Reading a nanobody interface with an archaeal thioester hydrolase

The target, an acyl-CoA thioester hydrolase from Halobacteria: MAEFTTDVQVRFRDLDAYGHVNNAVYVTYIEQARVEYLKSIIGVGIHDLDIVLASLSVDYRQPVTDTESVEVAIDVPDLGDSSVPMEYEIRADDRVVATAESVQVAYDFETRSSKQLPDEWRETISTYHDL

The starting binder, a nanobody (VHH) of 116 residues: QVQLQESGGGLVQAGGSLRLSCVASGRPISDDFNVWFRQAPGKERKFVAAINRKGASDAESVKGRFTISRDNAKNTVHLQMNSLKPEDTAVYYCHSIDSKKAEHYWGKGTQVTVSS

Here is the predicted structure of the unmutated complex.
Amino acid sequence: MAEFTTDVQVRFRDLDAYGHVNNAVYVTYIEQARVEYLKSIIGVGIHDLDIVLASLSVDYRQPVTDTESVEVAIDVPDLGDSSVPMEYEIRADDRVVATAESVQVAYDFETRSSKQLPDEWRETISTYHDL
Amino acid sequence: QVQLQESGGGLVQAGGSLRLSCVASGRPISDDFNVWFRQAPGKERKFVAAINRKGASDAESVKGRFTISRDNAKNTVHLQMNSLKPEDTAVYYCHSIDSKKAEHYWGKGTQVTVSS
């Protein structure tokens, strides 16, 4: 099972008054990683992608400071007919500081309905994650 | 400094063949996920073929005509393109993912033009 990982820069504006990354900002790290995943695995920028986020949940485990290197790991455990479930680990210096899950759905913005995953998405996602 | 360099593009008649190469420098790519994408003018970038340690896959539009392979001794990924059609005209990009080090690399692309 191959995970996709990407580095995320902790910025000063991400920090609360105690010098810790604000909980809401963890969601932006997840989004950054998902954007990079889609570019790398599917090859398309988010503006050209017929996809919507249907759900997201985050479990916060440990605080993060600006002195730590942050990495987000994404795994795709399975594929639905129209959905791409994703599992996340946010890591700071080798510690898992948060976990998350999301579901993305292939979506036709003109009909405002889900659509079947394009075959090309299914092929490259399946090859990367050994599905 | 990791760099990917594509070559082998050009002008070819419909029904012809080309072999694209992507030479990586700065690190070995033998354990990477390697992907060819293509982008036709005014269109979004599309998946063509991918290879990793366990196998290869390709897009339906190129199935049976294109073959991805990897020569680890030369640190090179290839795309053999047979039975080319005008709709294969695009810039072809090599992409390499090293998930262990969170590193993702893109080549600058090579033009393939298939005349009817």
């Amino acid at each position: 099972m191959a995970e996709f990982t990407t580095d995320v820069q902790v910025r000063f504006r991400d920090l609360d008054a105690y010098g810790h990354v604000n909980n809401a900002v963890y969601v932006t790290y997840i989004e950054q990683a998902r954007v990079e995943y889609l570019k790398s695995i599917i090859g398309v920028g988010i503006h050209d992608l017929d996809i919507v986020l249907a759900s997201l949940s985050v479990d916060y485990r440990q605080p993060v400071t600006d002195t730590e290197s942050v990495e987000v790991a994404i795994d795709v455990p399975d594929l639905g007919d129209s959905s791409v479930p994703m599992e996340y680990e946010i890591r700071a210096d080798d510690r898992v500081v948060a976990t998350a899950e999301s579901v993305q759905v292939a979506y036709d913005f003109e009909t405002r309905s889900s659509k079947q995953l394009p075959d090309e998405w299914r092929e490259t996602i399946s090859t990367y994650h050994d599905l | 400094q990791v760099q990917l360099q594509e070559s082998g593009g050009g002008l070819v008649q419909a029904g012809g063949s080309l072999r694209l190469s992507c030479v990586a420098s700065g690190r070995p790519i033998s354990d990477d996920f390697n992907v060819w994408f293509r982008q036709a003018p005014g269109k979004e970038r599309k998946f063509v073929a991918a290879i990793n340690r366990k196998g290869a896959s390709d897009a339906e539009s190129v199935k049976g005509r294109f073959t991805i392979s990897r020569d680890n001794a030369k640190n090179t990924v290839h795309l053999q393109m047979n039975s080319l059609k005008p709709e294969d005209t695009a810039v072809y990009y090599c992409h390499s993912i090293d998930s262990k080090k969170a590193e993702h690399y893109w080549g600058k692309g090579t033009q393939v033009t298939v005349s009817s």

The site on the target spans a strand (F4 to D7), a helical stretch and adjoining loop (K39 to V44), and a helix running through E120 to Y128, followed by D130 and L131. The binder's CDR3 lies along the strand, CDR2 faces the helix around T127, and CDR1 sits over I41 and Y128. Framework residues also make contact.

All structures here are predicted, and the verdicts on binding are computed from them, not measured. Numbering is sequential along each chain, with no antibody scheme. Mutations are always in the binder, and each mutant is compared with the reference, the best design so far.

Mutant 1. The mutations are F to H at position 33 and S to L at position 99. F33 rests against target I41, T127 and Y128, while S99 hydrogen-bonds to target E3 and T5. Against the target, this mutant is predicted to perform far worse than the reference. No reliable binding pose emerges. A polar ring may suit that largely hydrophobic patch poorly, and leucine has no hydroxyl to offer E3.

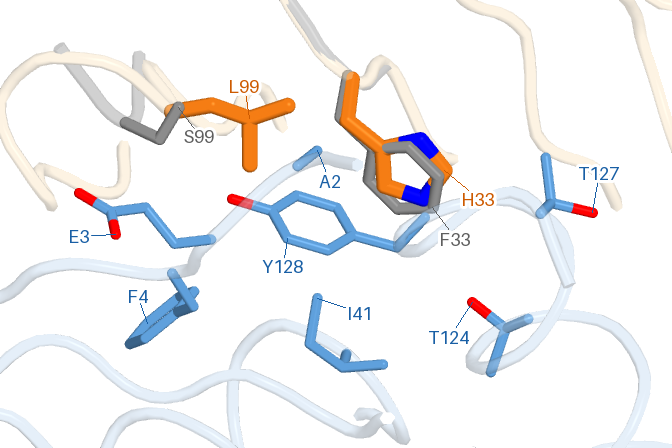
F to H at 33 and S to L at 99, overlaid on the reference pose near target E3, I41 and Y128, with old side chains gray, new ones orange and target residues blue. Only one of the repeated predictions is pictured each time, with dashes for its possible hydrogen bonds; only those that persist from model to model count as bonds in the text.

Mutant 2. Here F becomes N at position 33, S becomes N at 57, and A becomes Y at 102. Besides the F33 patch, this affects the S57 hydrogen bond to target T127 and A102's close fit against target T5 and T6. Together they give a predicted affinity that is severely compromised. The binder's placement is uncertain. Asparagine offers little hydrophobic surface, and tyrosine may crowd the strand.

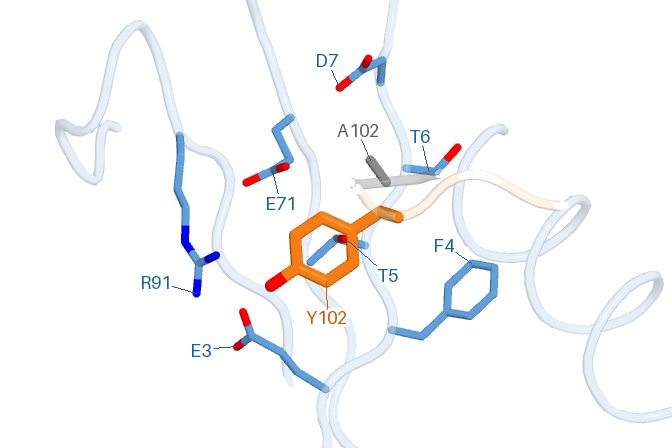
A to Y at 102, overlaid on the reference pose beside target T5, T6 and D7.

Mutant 3. CDR3 takes I to V at position 97, S to N at 99 and H to G at 104. I97 contacts target F4, S40 and Y128, and S99 bonds to E3 and T5. H104 touches target F4 and T6 and hydrogen-bonds to T5 and E36. The mutations make predicted binding weaker. With no dependable pose, one can only infer that trimming two side chains leaves F4 poorly covered.

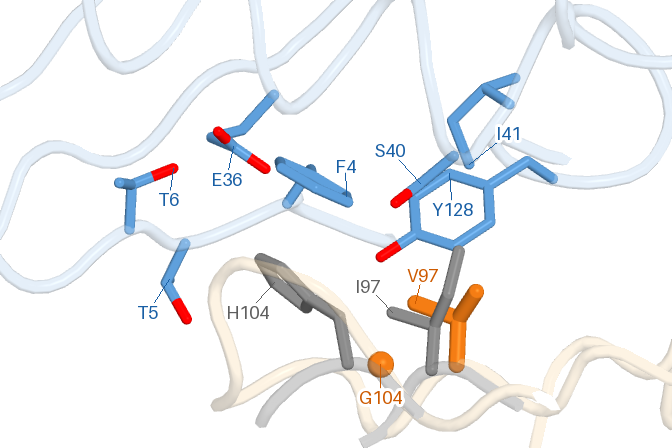
I to V at 97 and H to G at 104, with target F4, T5 and S40.

Mutant 4. The mutations are F to Y at position 33, S to A at 57 and D to N at 58. F33 covers the target's I41 patch, S57 bonds to T127, and D58 only grazes E123. The computed binding outlook is strongly negative. No pose is trustworthy. The patch may not accept even an added hydroxyl, though the other mutations could be responsible.

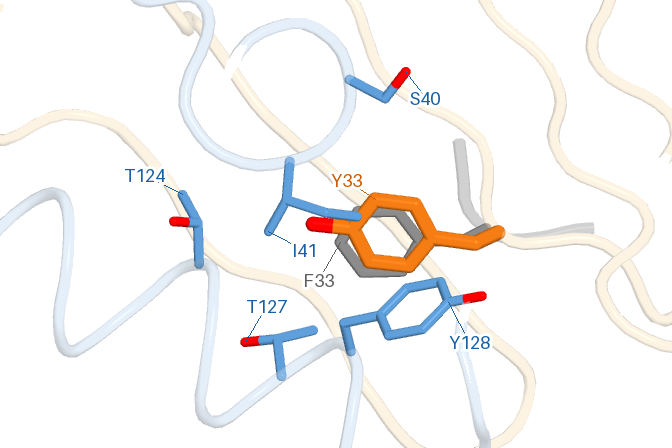
F to Y at 33, with target I41, T127 and Y128.

Mutant 5. This has F to I at position 33, K to H at 54 and D to R at 58. F33 lies on its hydrophobic patch, K54 forms a salt bridge with target D130, and D58 sits near target E123. The mutant is expected to perform far worse than the reference. Its orientation is unresolved. Branched isoleucine may not reproduce a flat ring's fit, and mostly neutral histidine is a poor partner for aspartate.

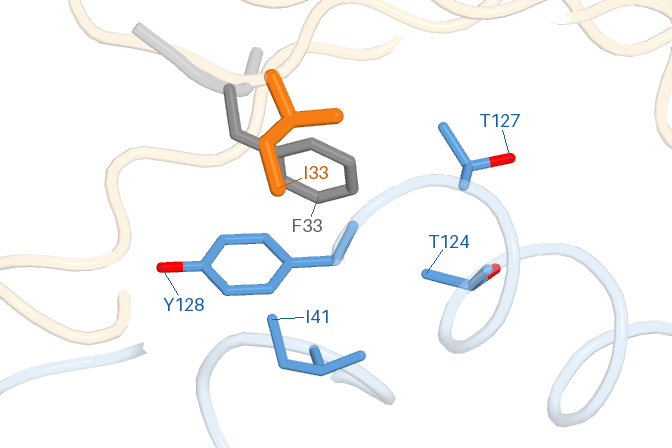
F to I at 33, with target I41, T124 and Y128.

Mutant 6. The mutations are N to S at position 52, D to Y at 58 and H to S at 104. N52 hydrogen-bonds to the backbone of target T127, D58 brushes E123, and H104 lies against the target strand. The resulting modelled affinity is badly compromised. No convincing complex forms. Serine is probably too short to replace H104 against F4, although that mutation is not tested alone.

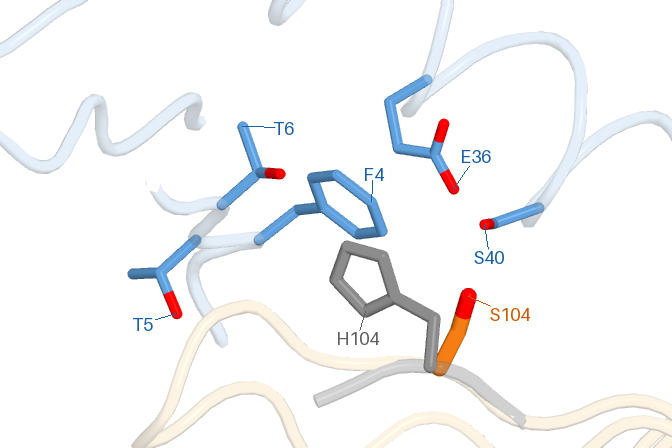
H to S at 104, overlaid on the reference pose near target F4, T5 and E36.

Mutant 7. Here F becomes L at position 33, over target I41, T127 and Y128, and A becomes V at 50, which has no consistent target contact. The pair makes predicted binding much weaker. The pose is again uncertain. Leucine keeps the hydrophobicity, so the ring's shape may matter, but valine could also disturb the binder's own packing.

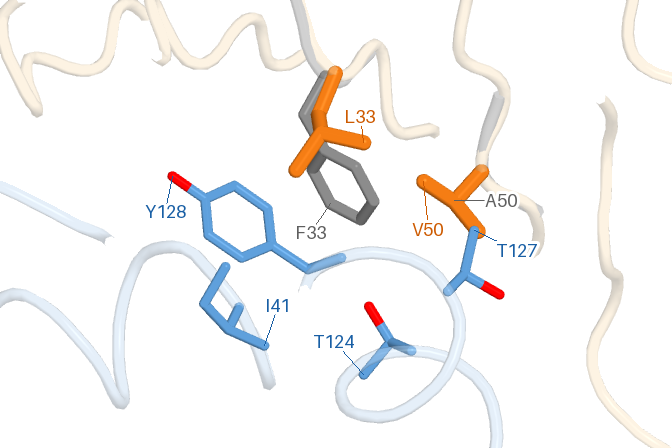
F to L at 33 and A to V at 50, overlaid on the reference pose near target I41, T127 and Y128.

Mutant 8. The mutations are H to D at position 95 and H to R at 104. H95 contacts and hydrogen-bonds to target S40, and H104 bonds to target T5 and E36. The predicted outlook for binding is strongly negative. No reliable pose is found. Both mutations put a full charge where a compact, mostly neutral ring sits, which may be costly within an interface.

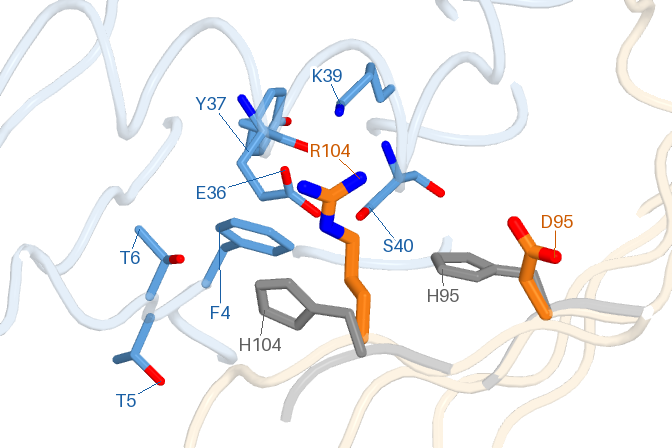
H to D at 95 and H to R at 104, overlaid on the reference pose near target E36, K39 and S40.

Mutant 9. CDR2 takes N to G at position 52, G to K at 55 and S to G at 57. N52 and S57 both hydrogen-bond to target T127, while G55 makes no steady contact. This mutant is predicted to perform better than the reference and replaces it. The new glycines only skim the helix, but K55 lies against target S126 and T127 and hydrogen-bonds to the L131 backbone. The salt bridge to target D130 passes from binder K54 to R53. The glycines may let the loop resettle while lysine extends its reach. Evidently the two original hydrogen bonds are dispensable in this combination.

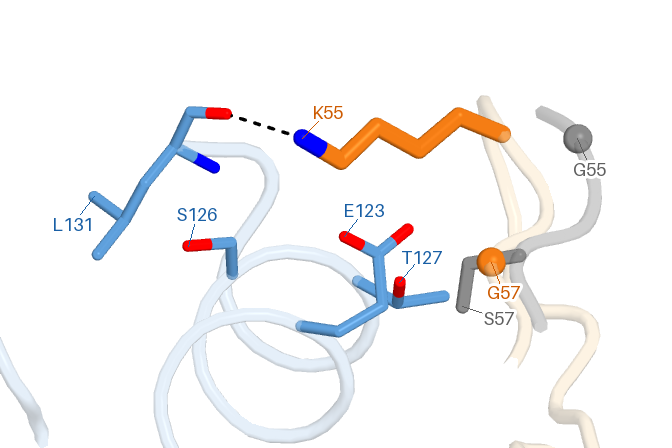
G to K at 55 and S to G at 57, with target S126, T127 and L131.

Mutant 10. The mutations are A to T at position 50, D to E at 58 and H to F at 95. A50 grazes target T127, D58 sits near the like-charged E123, and H95 bonds to S40. They give a predicted affinity that is severely compromised. The complex is poorly defined. Phenylalanine cannot hydrogen-bond to S40, and glutamate retains the possible repulsion from E123.

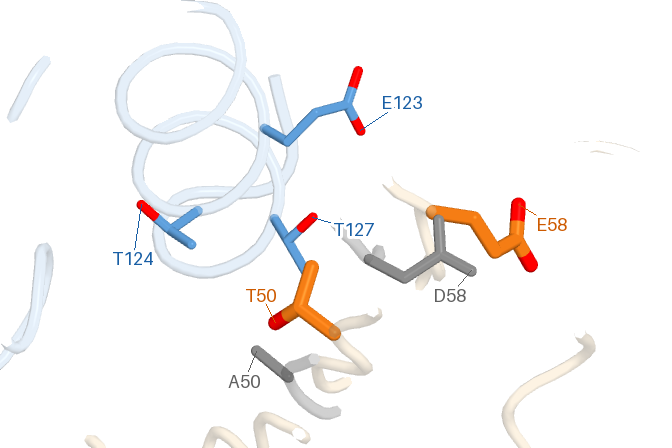
A to T at 50 and D to E at 58, with target E123, T124 and T127.

Mutant 11. Here G becomes Y at position 52, I becomes W at 97, and S becomes N at 99. G52 skims target T127, I97 fits among F4, S40 and Y128, and the S99 backbone bonds to T5. The mutations make expected binding much weaker. No pose can be trusted, but two large rings may simply overfill their spaces.

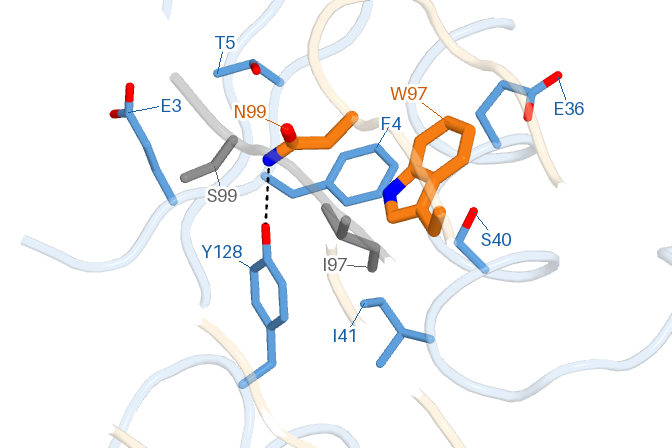
I to W at 97 and S to N at 99, with target F4, T5, S40 and Y128.

Mutant 12. The mutations are D to Y at position 58, A to P at 102 and H to E at 104. D58 neighbors target E123, while A102 and H104 both contact the target strand and hydrogen-bond to T5. The computed binding outlook is negative. The Y58 backbone now bonds to target E123, P102 rests on F4 and T5, and E104 forms a salt bridge with K39. Binder K63 also pairs with target E123, and H95 shifts its bond to the S40 backbone. Both mutated CDR3 positions lose their T5 bonds, however (proline has no backbone NH to donate), and the new salt bridges apparently do not compensate.

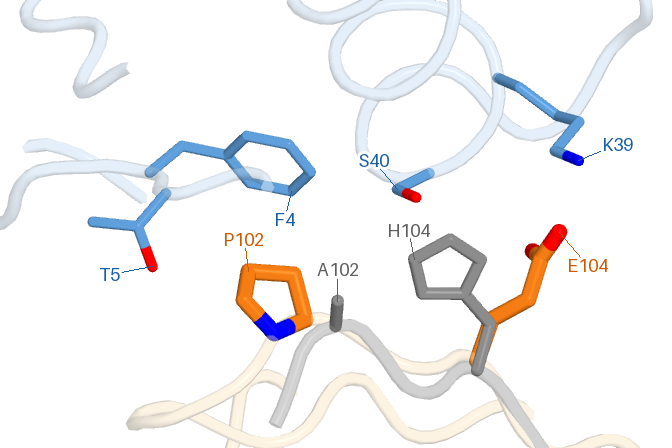
A to P at 102 and H to E at 104 near target F4, T5 and K39, with the old binder overlaid on the new pose.

Mutant 13. This has A to T at position 56, which lightly touches target E123 and T127, and K to S at 101, which has no consistent contact. The mutant is predicted to outperform the reference and takes its place. T56 remains at the margin and S101 finds no steady partner, so the contacts do not explain the gain.

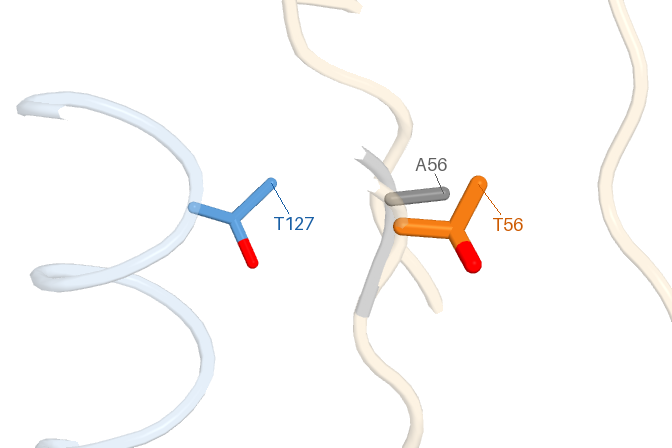
A to T at 56, beside target T127.

Mutant 14. The mutations are G to Y at position 57, I to H at 97 and H to V at 104. G57 lies close to target E123 and T127, while I97 and H104 both contact F4. The modelled affinity is heavily compromised. No dependable pose results. Tyrosine may crowd the helix, histidine brings polarity between target aromatics, and valine's side chain cannot hydrogen-bond to T5.

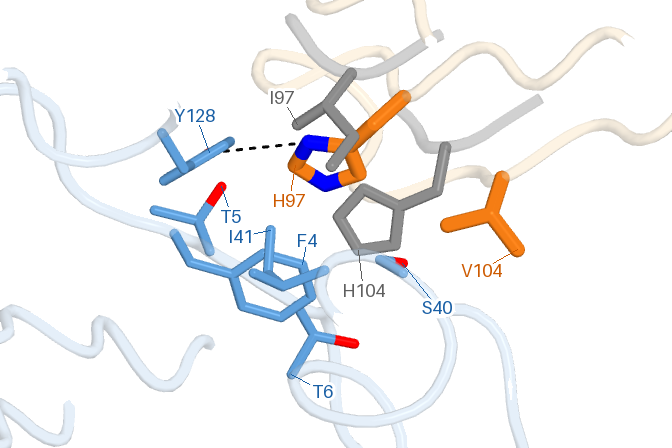
I to H at 97 and H to V at 104, with target F4, T5 and Y128.

Mutant 15. Here F becomes N at position 33, H becomes A at 95, and I becomes T at 97. Between them, the original residues cover target F4, S40, I41, T127 and Y128. The mutations make predicted binding much weaker. The binder has no well-defined placement, plausibly because three smaller side chains hollow out the middle of the interface.

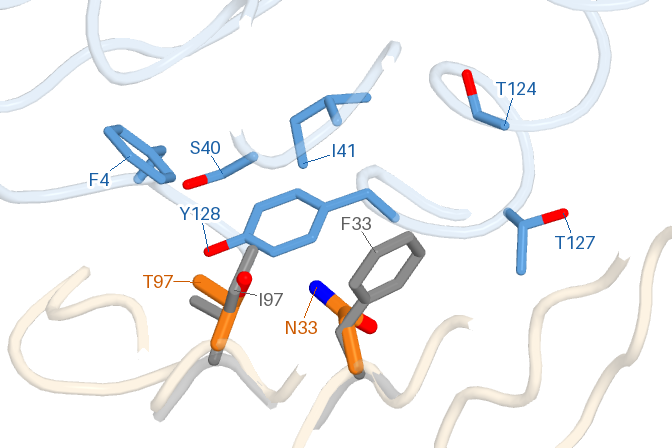
F to N at 33 and I to T at 97, overlaid on the reference pose near target F4, I41 and Y128.

Mutant 16. The mutations are F to L at position 33, S to G at 99 and A to V at 102. F33 holds its usual patch, S99 now only brushes the target, and A102 lies against target T5 and T6. The expected outlook for binding is strongly negative. No reliable pose appears. As with mutant 7, losing the ring is a likely cause, though glycine may loosen CDR3 and valine may crowd the strand.

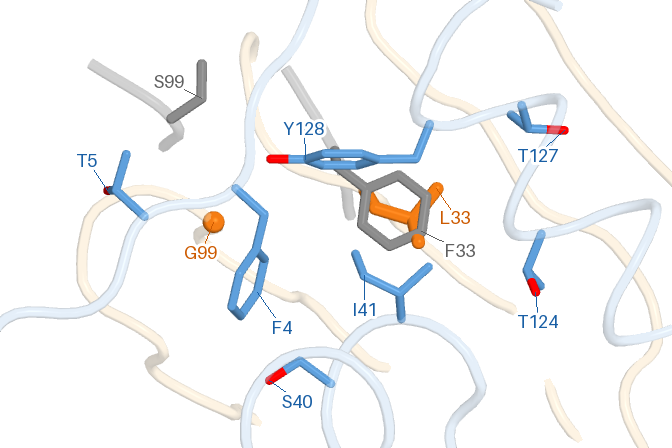
F to L at 33 and S to G at 99, with target F4, T5, I41 and Y128.

Mutant 17. This has N to M at position 34, D to Y at 58 and K to N at 100. D58 grazes target E123, and the other two make no steady contact. The mutant is predicted to perform better than the reference and replaces it. M34 and N100 stay clear of the target, while the backbones of Y58 and S101 bond to target E123 and T5, respectively. Binder K55 loses contact with S126, and H104 with T6. Removing an acid near E123 may help, but Y58 also appears in mutants 6 and 12, so it is not sufficient alone.

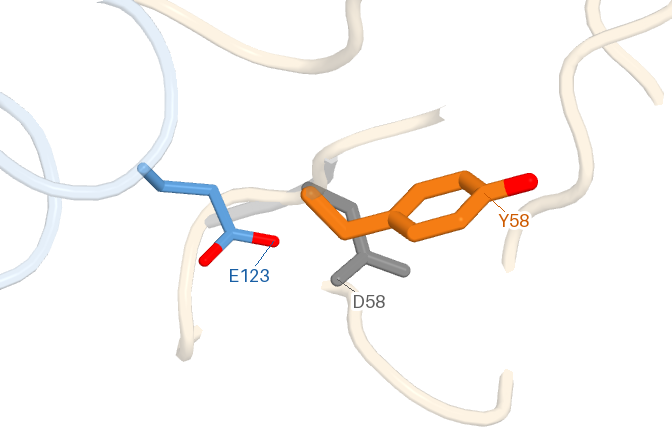
D to Y at 58, beside target E123.

The best design is mutant 17, which also carries the mutations of mutants 9 and 13. It has a confidently modelled interface and is predicted to bind far better than the starting nanobody.

Its sequence: QVQLQESGGGLVQAGGSLRLSCVASGRPISDDFMVWFRQAPGKERKFVAAIGRKKTGYAESVKGRFTISRDNAKNTVHLQMNSLKPEDTAVYYCHSIDSNSAEHYWGKGTQVTVSS

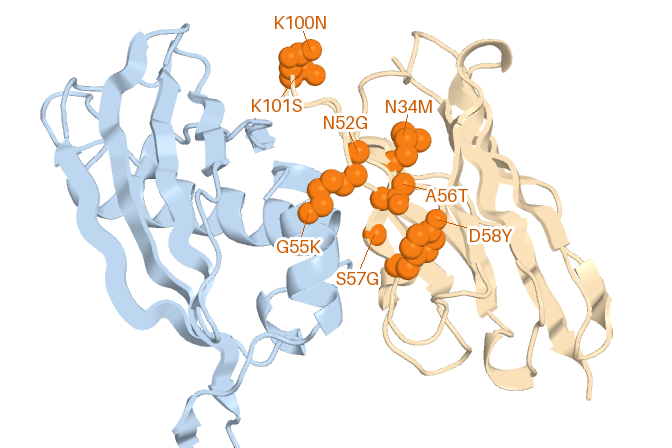
The final complex, with the target pale blue, the binder pale orange and side chains that differ from the start as orange spheres.

The predictions favor a binder that keeps its central contacts: a phenylalanine ring at 33 over target I41, T127 and Y128, a medium-sized hydrophobe at 97 against F4 and Y128, and histidines at 95 and 104 bonding to S40 and T5. A small residue at 102, with its backbone NH free, suits the target strand. Every mutant altering these positions is predicted to fare worse, though always with other mutations present. Framework F37, R45 and F47, never varied, cover target I42, G43 and the helix around T124.

The room for predicted improvement lies mainly in CDR2 and at peripheral positions. The favored combination has glycines at 52 and 57, lysines at 54 and 55 near target D130 and L131, and an uncharged residue at 58 beside E123. The predictions argue against shrinking, enlarging or charging the central side chains, putting bulky rings at 52 or 57, or trading hydrogen bonds to T5 for salt bridges.